This site on a Streptomyces peptidoglycan-binding protein poses a problem of mixed chemistry. Its helices and loops set leucine, valine, proline and tyrosine among arginines, glutamines and a threonine. A binder has to cover the nonpolar surface while accommodating charged and polar groups that are costly to take out of water.

Target sequence: MLREGAGGPEVVELQERLRQLAVYPGPEDGRYDTDVRDAVARYQRTYGVAGDPVGVYGAPTRASLESRTQAP

Starting nanobody (VHH): QVQLQESGGGLVQAGGSLRLSCAASERSSIIIAAGWYRQAPGKEREFVAVIDFYGNTDYADSVKGRFTISRDNAKNTVYLQMNSLKPEDTAVYYCAAGIWDSSGDGLYWGQGTQVTVSS

Backbone model:
């Protein structure tokens, strides 16, 4: 589970996947900031993901995002 | 090299409509998702709309009900229909696209098109 304040390689991968879907315009810098949180929320609304808090990258959101993007 | 070209901007009266287009330079490049972002003078770039390969969409609250994003995959082109325009919609509009290609970066940007809404 990743949320605002998280960092590291898993956040880089999240950012790369969100950029593939044009929901995240920022850098792949490994920092889960408000821009990443907003992009995760945008993804969740666009694809109808339930089971995670808005803007939080938990297992349901990860499974959904990984199913429709390519691993970097 | 894939490039995105925006068009359709211009000057319009409040209440009017414009349709923006964003086309990828290479027809063999597949847009898997695309979005529009805008930047008004003195402000940070903000999200406007996004569409995926299957037509799922999301919009900023400020434009819901007035703007419609769509795509024509045969033309490798994404559109933003802007209705009921307001002076606060004045900005440079940028197309961004996630493209299925062998390059390392998944996101490509256009150079922007100016939209000016006069009262």
């Amino acid at each position: 589970m990743l949320r605002e304040g998280a960092g590291g390689p898993e956040v880089v991968e999240l950012q790369e996947r969100l950029r593939q879907l044009a929901v995240y315009p920022g850098p792949e810098d490994g920092r889960y900031d408000t821009d990443v949180r907003d992009a995760v929320a945008r993804y969740q609304r666009t694809y109808g993901v339930a089971g995670d808090p808005v803007g939080v990258y938990g297992a349901p959101t990860r499974a959904s995002l990984e199913s429709r993007t390519q691993a970097p | 090299q894939v490039q995105l070209q925006e068009s359709g901007g211009g000057l319009v009266q409040a209440g009017g409509s414009l349709r923006l287009s964003c086309a990828a330079s290479e027809r063999s490049s597949i847009i898997i998702a695309a979005g529009w972002y805008r930047q008004a003078p003195g402000k940070e770039r903000e999200f406007v709309a996004v569409i995926d390969f299957y037509g799922n969409t999301d919009y900023a609250d400020s434009v819901k009900g007035r703007f419609t994003i769509s795509r024509d995959n045969a033309k490798n082109t994404v559109y933003l229909q802007m209705n009921s325009l307001k002076p606060e919609d004045t900005a440079v509009y940028y197309c961004a696209a996630g493209i299925w290609d062998s390059s390392g970066d998944g996101l490509y940007w256009g150079q922007g098109t100016q939209v000016t809404v006069s009262s």

All structures and outcomes here are computed predictions, and none comes from an experiment. Numbering is sequential along each chain and follows no antibody scheme.

In the starting model, the binder's CDR1 touches target Q20 and L21, its CDR2 lies along target R42, R45, T46 and Y47, and its CDR3 reaches target R19, A22 and Q70. Framework residues Y37, F47 and W109 also meet the target. Every mutation is in the binder, and each mutant is compared with the reference, the best design so far, which at first is the starting nanobody.

## Mutant 1

Problem: What happens with V50A/D105R, which trims a CDR2 side chain and reverses a CDR3 charge?

Solution: V50A/D105R gives a large predicted loss of binding. In the reference, V50 rests against target A22, V23 and R42, while D105 has no steady partner. The mutant cannot be placed reliably on the target. Lost packing or added positive charge could be responsible, but the pair does not separate them.

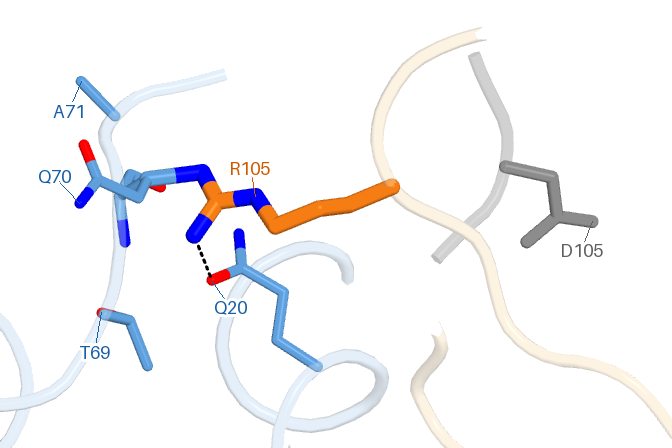
D105R, with the old binder laid onto the new pose, shows the old side chain in gray, the new in orange, and target Q20, T69, Q70 and A71 in blue. Each close-up shows one of several predicted models, with close polar atoms joined by dashes; some don't hold up in repeat predictions, and the text doesn't count them.

## Mutant 2

Problem: How does an aromatic ring fare in CDR2 with D58F?

Solution: D58F is predicted to impair binding severely. D58 lies against target R42 and R45 and forms a salt bridge with the latter. Phenylalanine has no charge to offer, which may be why no dependable binding pose emerges.

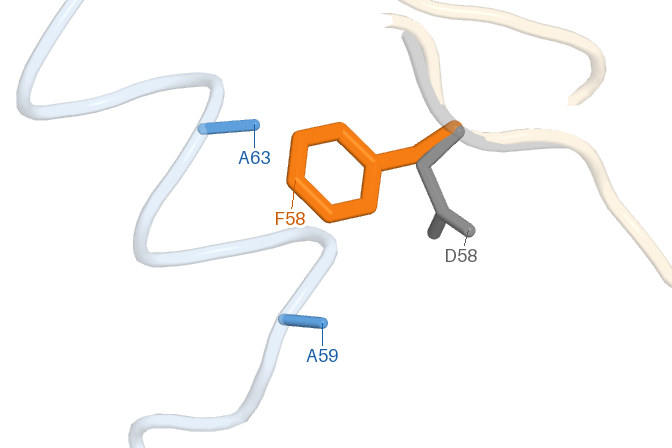
D58F is shown with target A59 and A63, the old binder overlaid on the new pose.

## Mutant 3

Problem: What does the larger ring of D58W do?

Solution: With D58W, predicted affinity is far lower, and the binder's placement is again uncertain. Tryptophan can stack against arginine, but here that seems no substitute for a compact carboxylate paired with target R45.

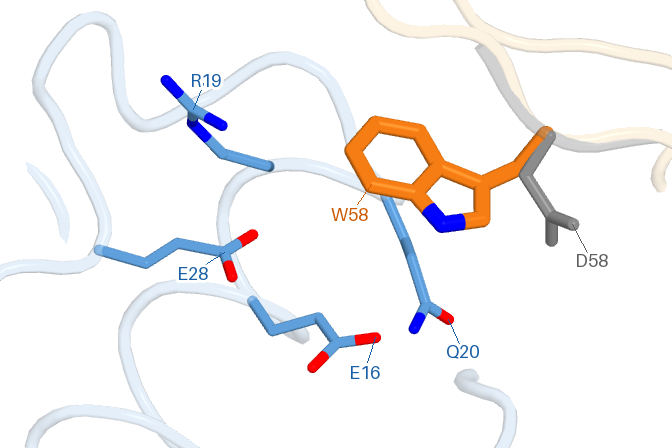
D58W is shown with target E16, R19, Q20 and E28, the old binder overlaid on the new pose.

## Mutant 4

Problem: What follows when D58E lengthens the acid by one carbon?

Solution: D58E leaves predicted binding about the same, so the reference stays. Glutamate keeps the salt bridge to target R45 but gives up aspartate's packing. Nearby, binder N56 gains contact with target Y47, and binder V50 loses target R42. Keeping the charge appears to matter more than the exact length.

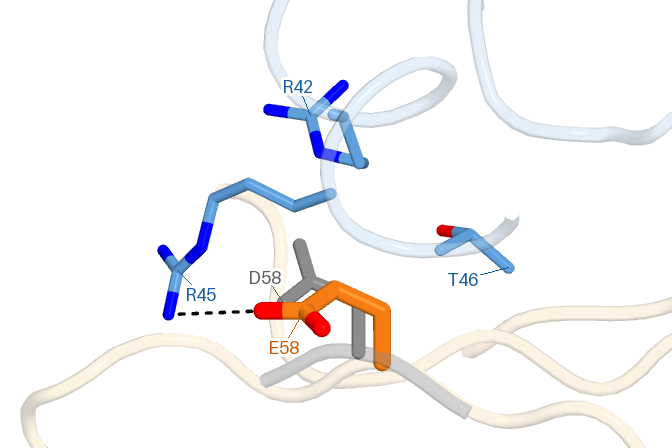
D58E is shown with target R42, R45 and T46.

## Mutant 5

Problem: How does W100H, a smaller and more polar ring in CDR3, affect binding?

Solution: W100H is predicted to improve binding and becomes the reference. Tryptophan only leans on target Q70, whereas histidine also hydrogen bonds to it. Satisfying the glutamine's polar character plausibly explains the gain, which comes even though binder V50 loses contact with target R42.

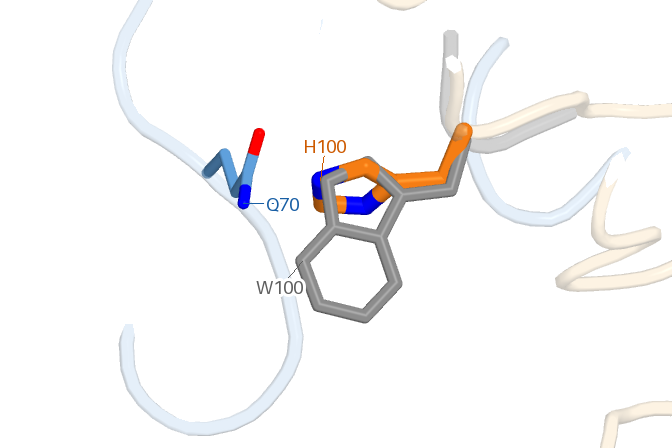
W100H is shown with target Q70.

## Mutant 6

Problem: What comes of exchanging a CDR3 acid for a branched hydrocarbon in D105I?

Solution: D105I brings a predicted gain and is carried forward. In the current reference D105 touches target Q20, and isoleucine spans both Q20 and Q70. The binder's own R45 picks up target P25, while binder V50 and H100 lose their packing on target A22 and Q70, respectively. Isoleucine may be easier to bury against these glutamines than a carboxylate.

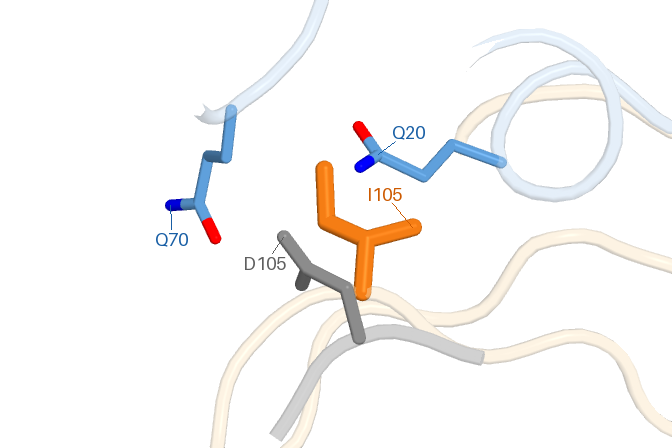
D105I is shown with target Q20 and Q70.

## Mutant 7

Problem: What is the effect of D52Y, which puts a phenol ring in CDR2?

Solution: D52Y causes a large predicted loss. D52 sits against target Y47, but with tyrosine in its place there is no trustworthy pose. The space beside the target's ring may be too small for a second one.

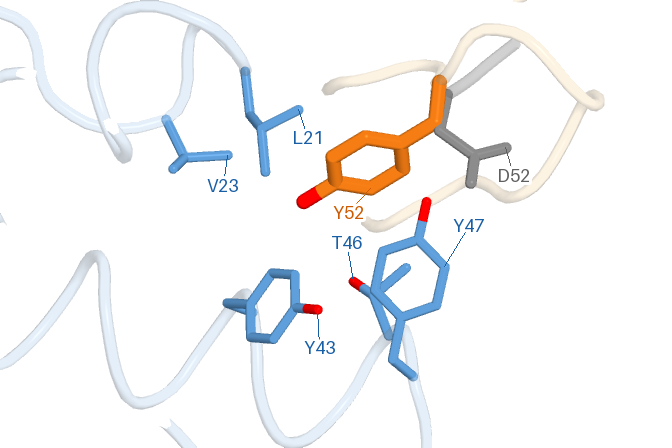
D52Y is shown with target L21, V23, Y43, T46 and Y47.

## Mutant 8

Problem: How does CDR1 respond to the long, flexible side chain of A33M?

Solution: Predicted affinity is much lower with A33M. Alanine touches only target L21, while methionine also reaches V23, T46 and Y47. However, binder V50 loses target V23, and binder R45 loses target P25. The extra bulk probably disturbs the surrounding fit, so a side chain that touches more need not help.

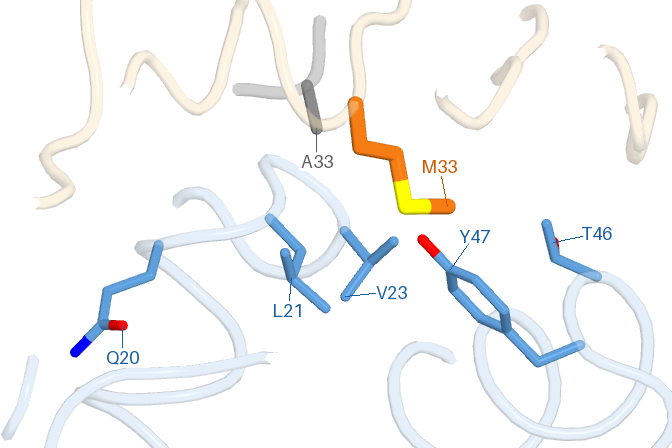
A33M is shown with target Q20, L21, V23, T46 and Y47.

## Mutant 9

Problem: What happens when D58V removes the charge with little change in size?

Solution: D58V is predicted to impair binding. Valine keeps the contacts that D58 now makes with target R45 and T46, but the salt bridge is gone, and binder K64 ends up near the like charge of target R45. With packing preserved, electrostatics is the likely cause.

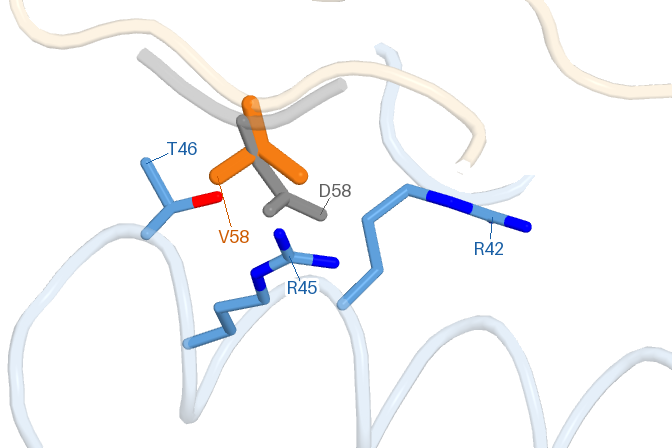
D58V is shown with target R42, R45 and T46.

## Mutant 10

Problem: What does reversing that charge with D58K do?

Solution: The predicted loss from D58K is large. The binder adopts a different pose, in which lysine merely grazes target G5. Replacing attraction to target R45 with repulsion probably disfavors the original arrangement.

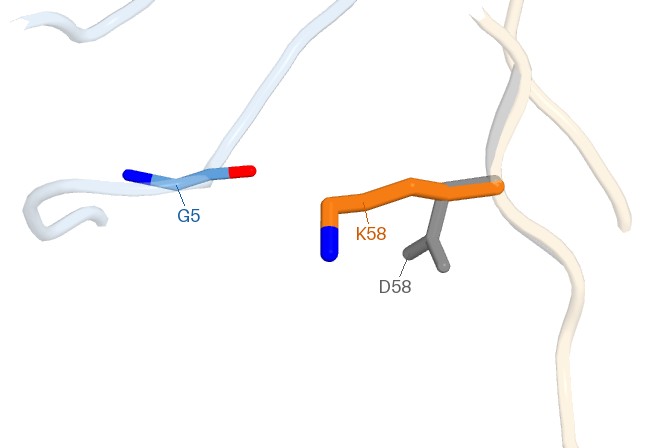
D58K is shown with target G5, the old binder overlaid on the new pose.

## Mutant 11

Problem: How does A33V, which adds two methyl groups, compare with the reference?

Solution: A33V sharply lowers predicted affinity. Alanine fits against target L21, whereas the valine mutant has no reliable placement. Together with A33M, this suggests that position 33 has little room for either length or branching.

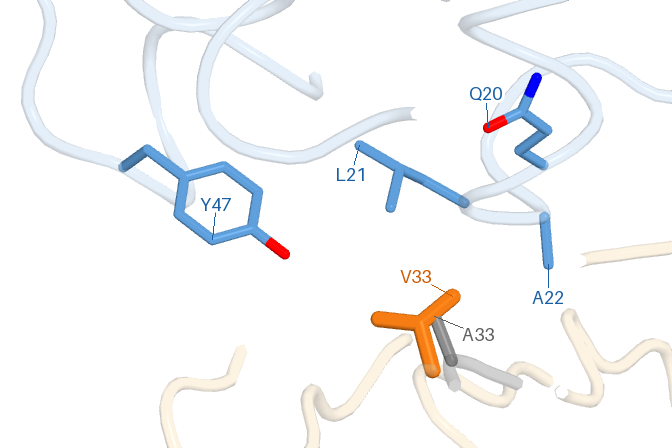
A33V is shown with target Q20, L21, A22 and Y47.

## Mutant 12

Problem: What follows when N56H swaps a CDR2 amide for an imidazole?

Solution: Predicted binding is essentially unchanged by N56H, and it is not kept. Both residues lie against target T46, although binder R45 loses target P25 in the mutant. A polar, largely neutral ring seems able to do asparagine's job here.

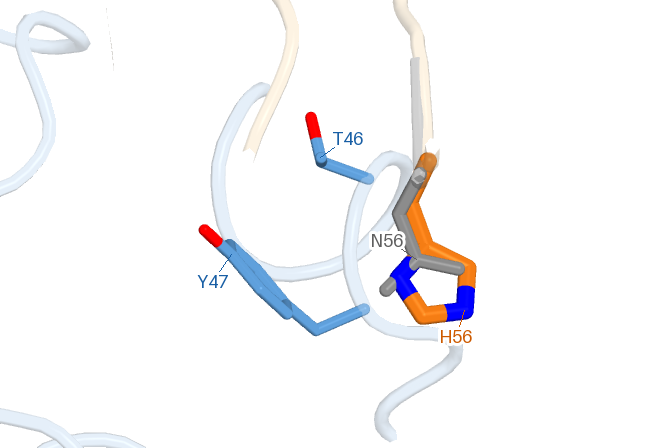
N56H is shown with target T46 and Y47.

## Mutant 13

Problem: How does N56D/G104A fare, with a new acid in CDR2 and a new methyl in CDR3?

Solution: N56D/G104A is predicted to impair binding greatly. Position 56 goes from resting on target T46 to hardly reaching it, while position 104 only brushes target Q70 before and after. An unpaired charge or the loss of glycine's flexibility could be at fault, and neither mutation is tested alone.

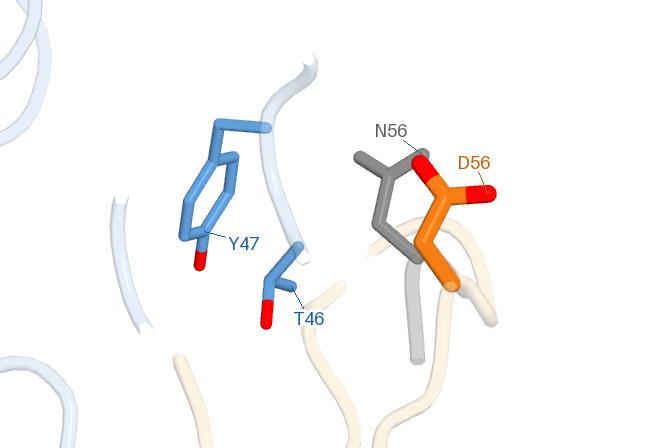
N56D is shown with target T46 and Y47.

## Mutant 14

Problem: What results from D58Y/I105D, which takes an acid from CDR2 and places one in CDR3?

Solution: D58Y/I105D produces a large predicted loss. In the reference, D58 pairs with target R45 and I105 covers target Q20 and Q70, but the mutant has no credible pose. Earlier results at both positions suggest that each mutation could contribute.

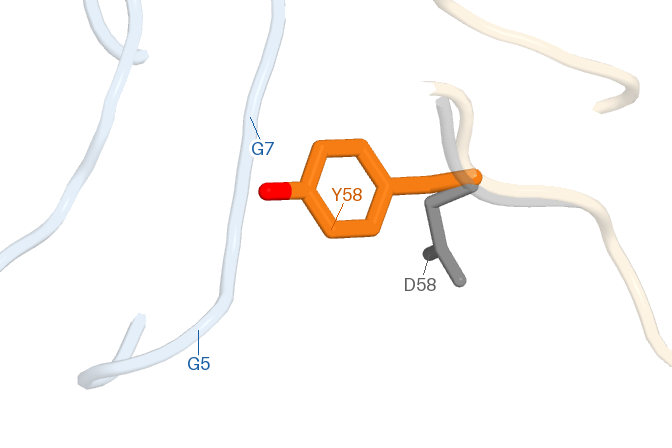
D58Y is shown with target G5 and G7, the old binder overlaid on the new pose.

## Mutant 15

Problem: What does adding a charge to CDR3 with G104D do?

Solution: G104D makes no appreciable difference to predicted affinity, and the reference stands. Glycine and aspartate both just skim target Q70, so the new charge can probably stay in water.

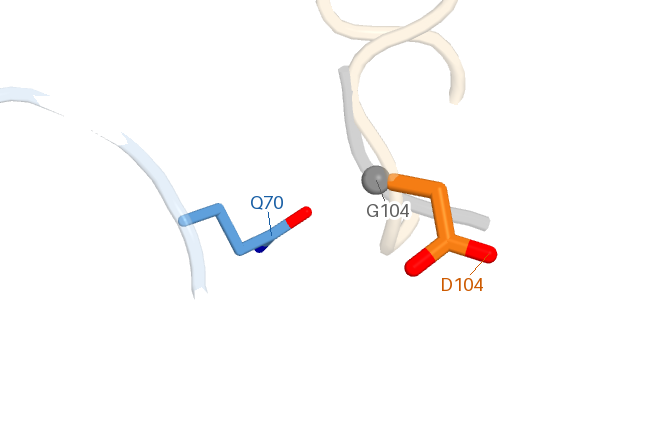
G104D is shown with target Q70.

## Mutant 16

Problem: How does shortening a side chain by one carbon in I105V affect binding?

Solution: I105V is about level with the reference in predicted binding, so isoleucine stays. Valine holds target Q20 but loses Q70, and binder Y37 gains a hydrogen bond to the backbone of target V23. Either branched hydrocarbon appears to suit this position.

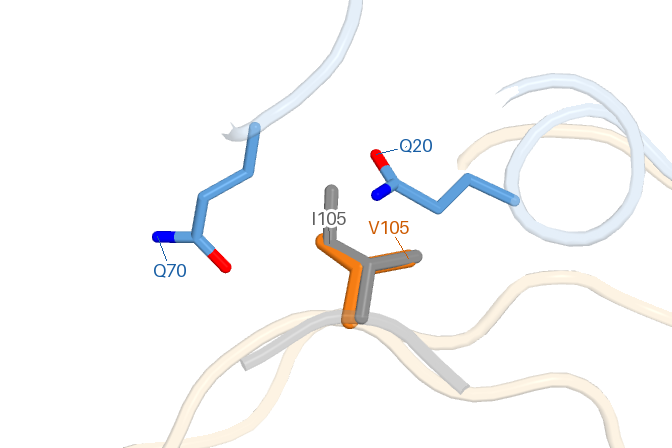
I105V is shown with target Q20 and Q70.

## Mutant 17

Problem: What happens when D52N/D58S makes two CDR2 acids neutral and polar?

Solution: Predicted affinity is higher for D52N/D58S, which becomes the reference. N52 keeps the contact with target Y47, and it now lies against target T46 and hydrogen bonds to its backbone. S58 trades the salt bridge with target R45 for a hydrogen bond to target T46. This mutant alone cannot show which mutation helps.

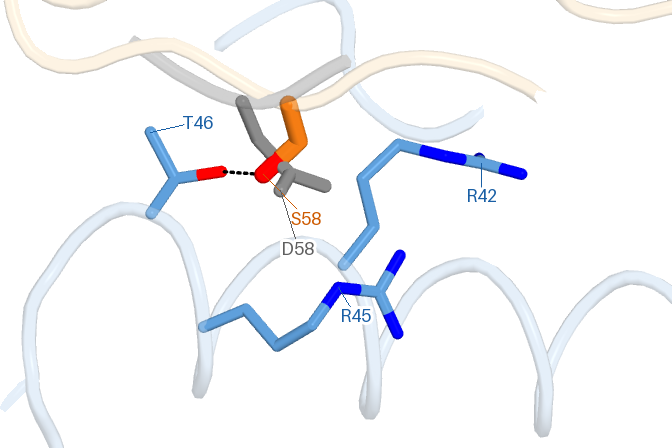
D58S is shown with target R42, R45 and T46.

## Mutant 18

Problem: With N52 in place, what does S58D do?

Solution: S58D yields a predicted gain and is kept. Serine's hydrogen bond to target T46 gives way to packing on target R42 and R45 and the salt bridge with R45. Binder N56 gains a hydrogen bond to the backbone of target T46, while binder N52 loses its packing on that residue.

This design differs from mutant 6 only by D52N, so the credit in mutant 17 goes to asparagine. Its amide can donate a hydrogen bond to a backbone carbonyl, which a carboxylate cannot, and that probably outweighs the cost of serine in the double mutant.

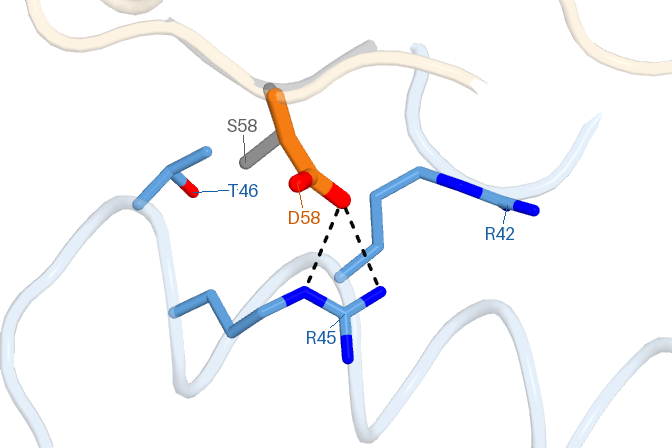
S58D is shown with target R42, R45 and T46.

## Mutant 19

Problem: What is the effect of A97V, which adds bulk at the base of CDR3?

Solution: A97V leaves predicted affinity about where it is and is not adopted. Alanine scarcely reaches target A22, and valine has no steady target contact. Binder Y54 gains contact with target Y47, without evident benefit.

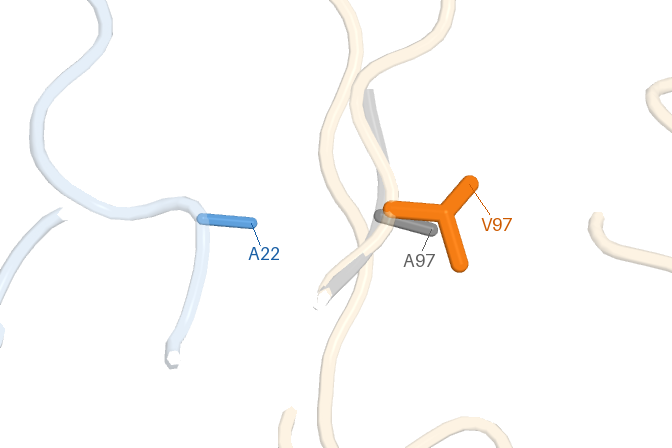
A97V is shown with target A22.

## What this target wants

The best design is mutant 18, which carries D52N/W100H/D105I and has far higher predicted affinity than the starting nanobody. Its interface is modelled with confidence.

Final sequence: QVQLQESGGGLVQAGGSLRLSCAASERSSIIIAAGWYRQAPGKEREFVAVINFYGNTDYADSVKGRFTISRDNAKNTVYLQMNSLKPEDTAVYYCAAGIHDSSGIGLYWGQGTQVTVSS

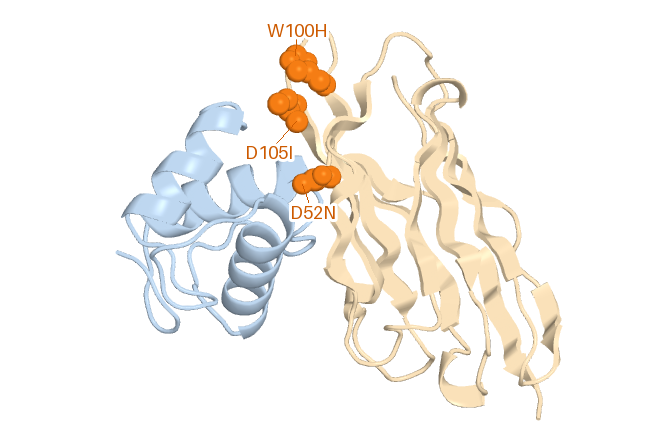
The whole final complex shows the target in pale blue and the binder in pale orange, with side chains that differ from the start as orange spheres.

Along the target's arginine-bearing helix, the predictions favor an acid at binder position 58, either aspartate or glutamate, to pair with target R45. Beside it they favor neutral polar groups: binder N52 and N56 both hydrogen bond to the backbone of target T46, and N52 also rests on target Y47. Binder F47 and V50 lie against target R42.

In CDR3, the predictions favor isoleucine or valine at 105 against target Q20. In the final model, I105 also meets target Q70 through packing and a backbone hydrogen bond. Histidine is preferred to tryptophan at 100, although its contacts with target Q70 do not persist in that model.

The target's nonpolar stretch is best met by a small residue at binder position 33, with alanine against target L21. Binder Y37 hydrogen bonds to the backbone of target A22 and V23 and joins binder W109 on target P25, while binder L107 covers target R19 and A22. These three positions, like F47, are never varied, so their preferences remain untested.

The predictions argue against enlarging binder A33, placing tyrosine at 52, or removing the acid at 58, above all for an aromatic or positively charged side chain.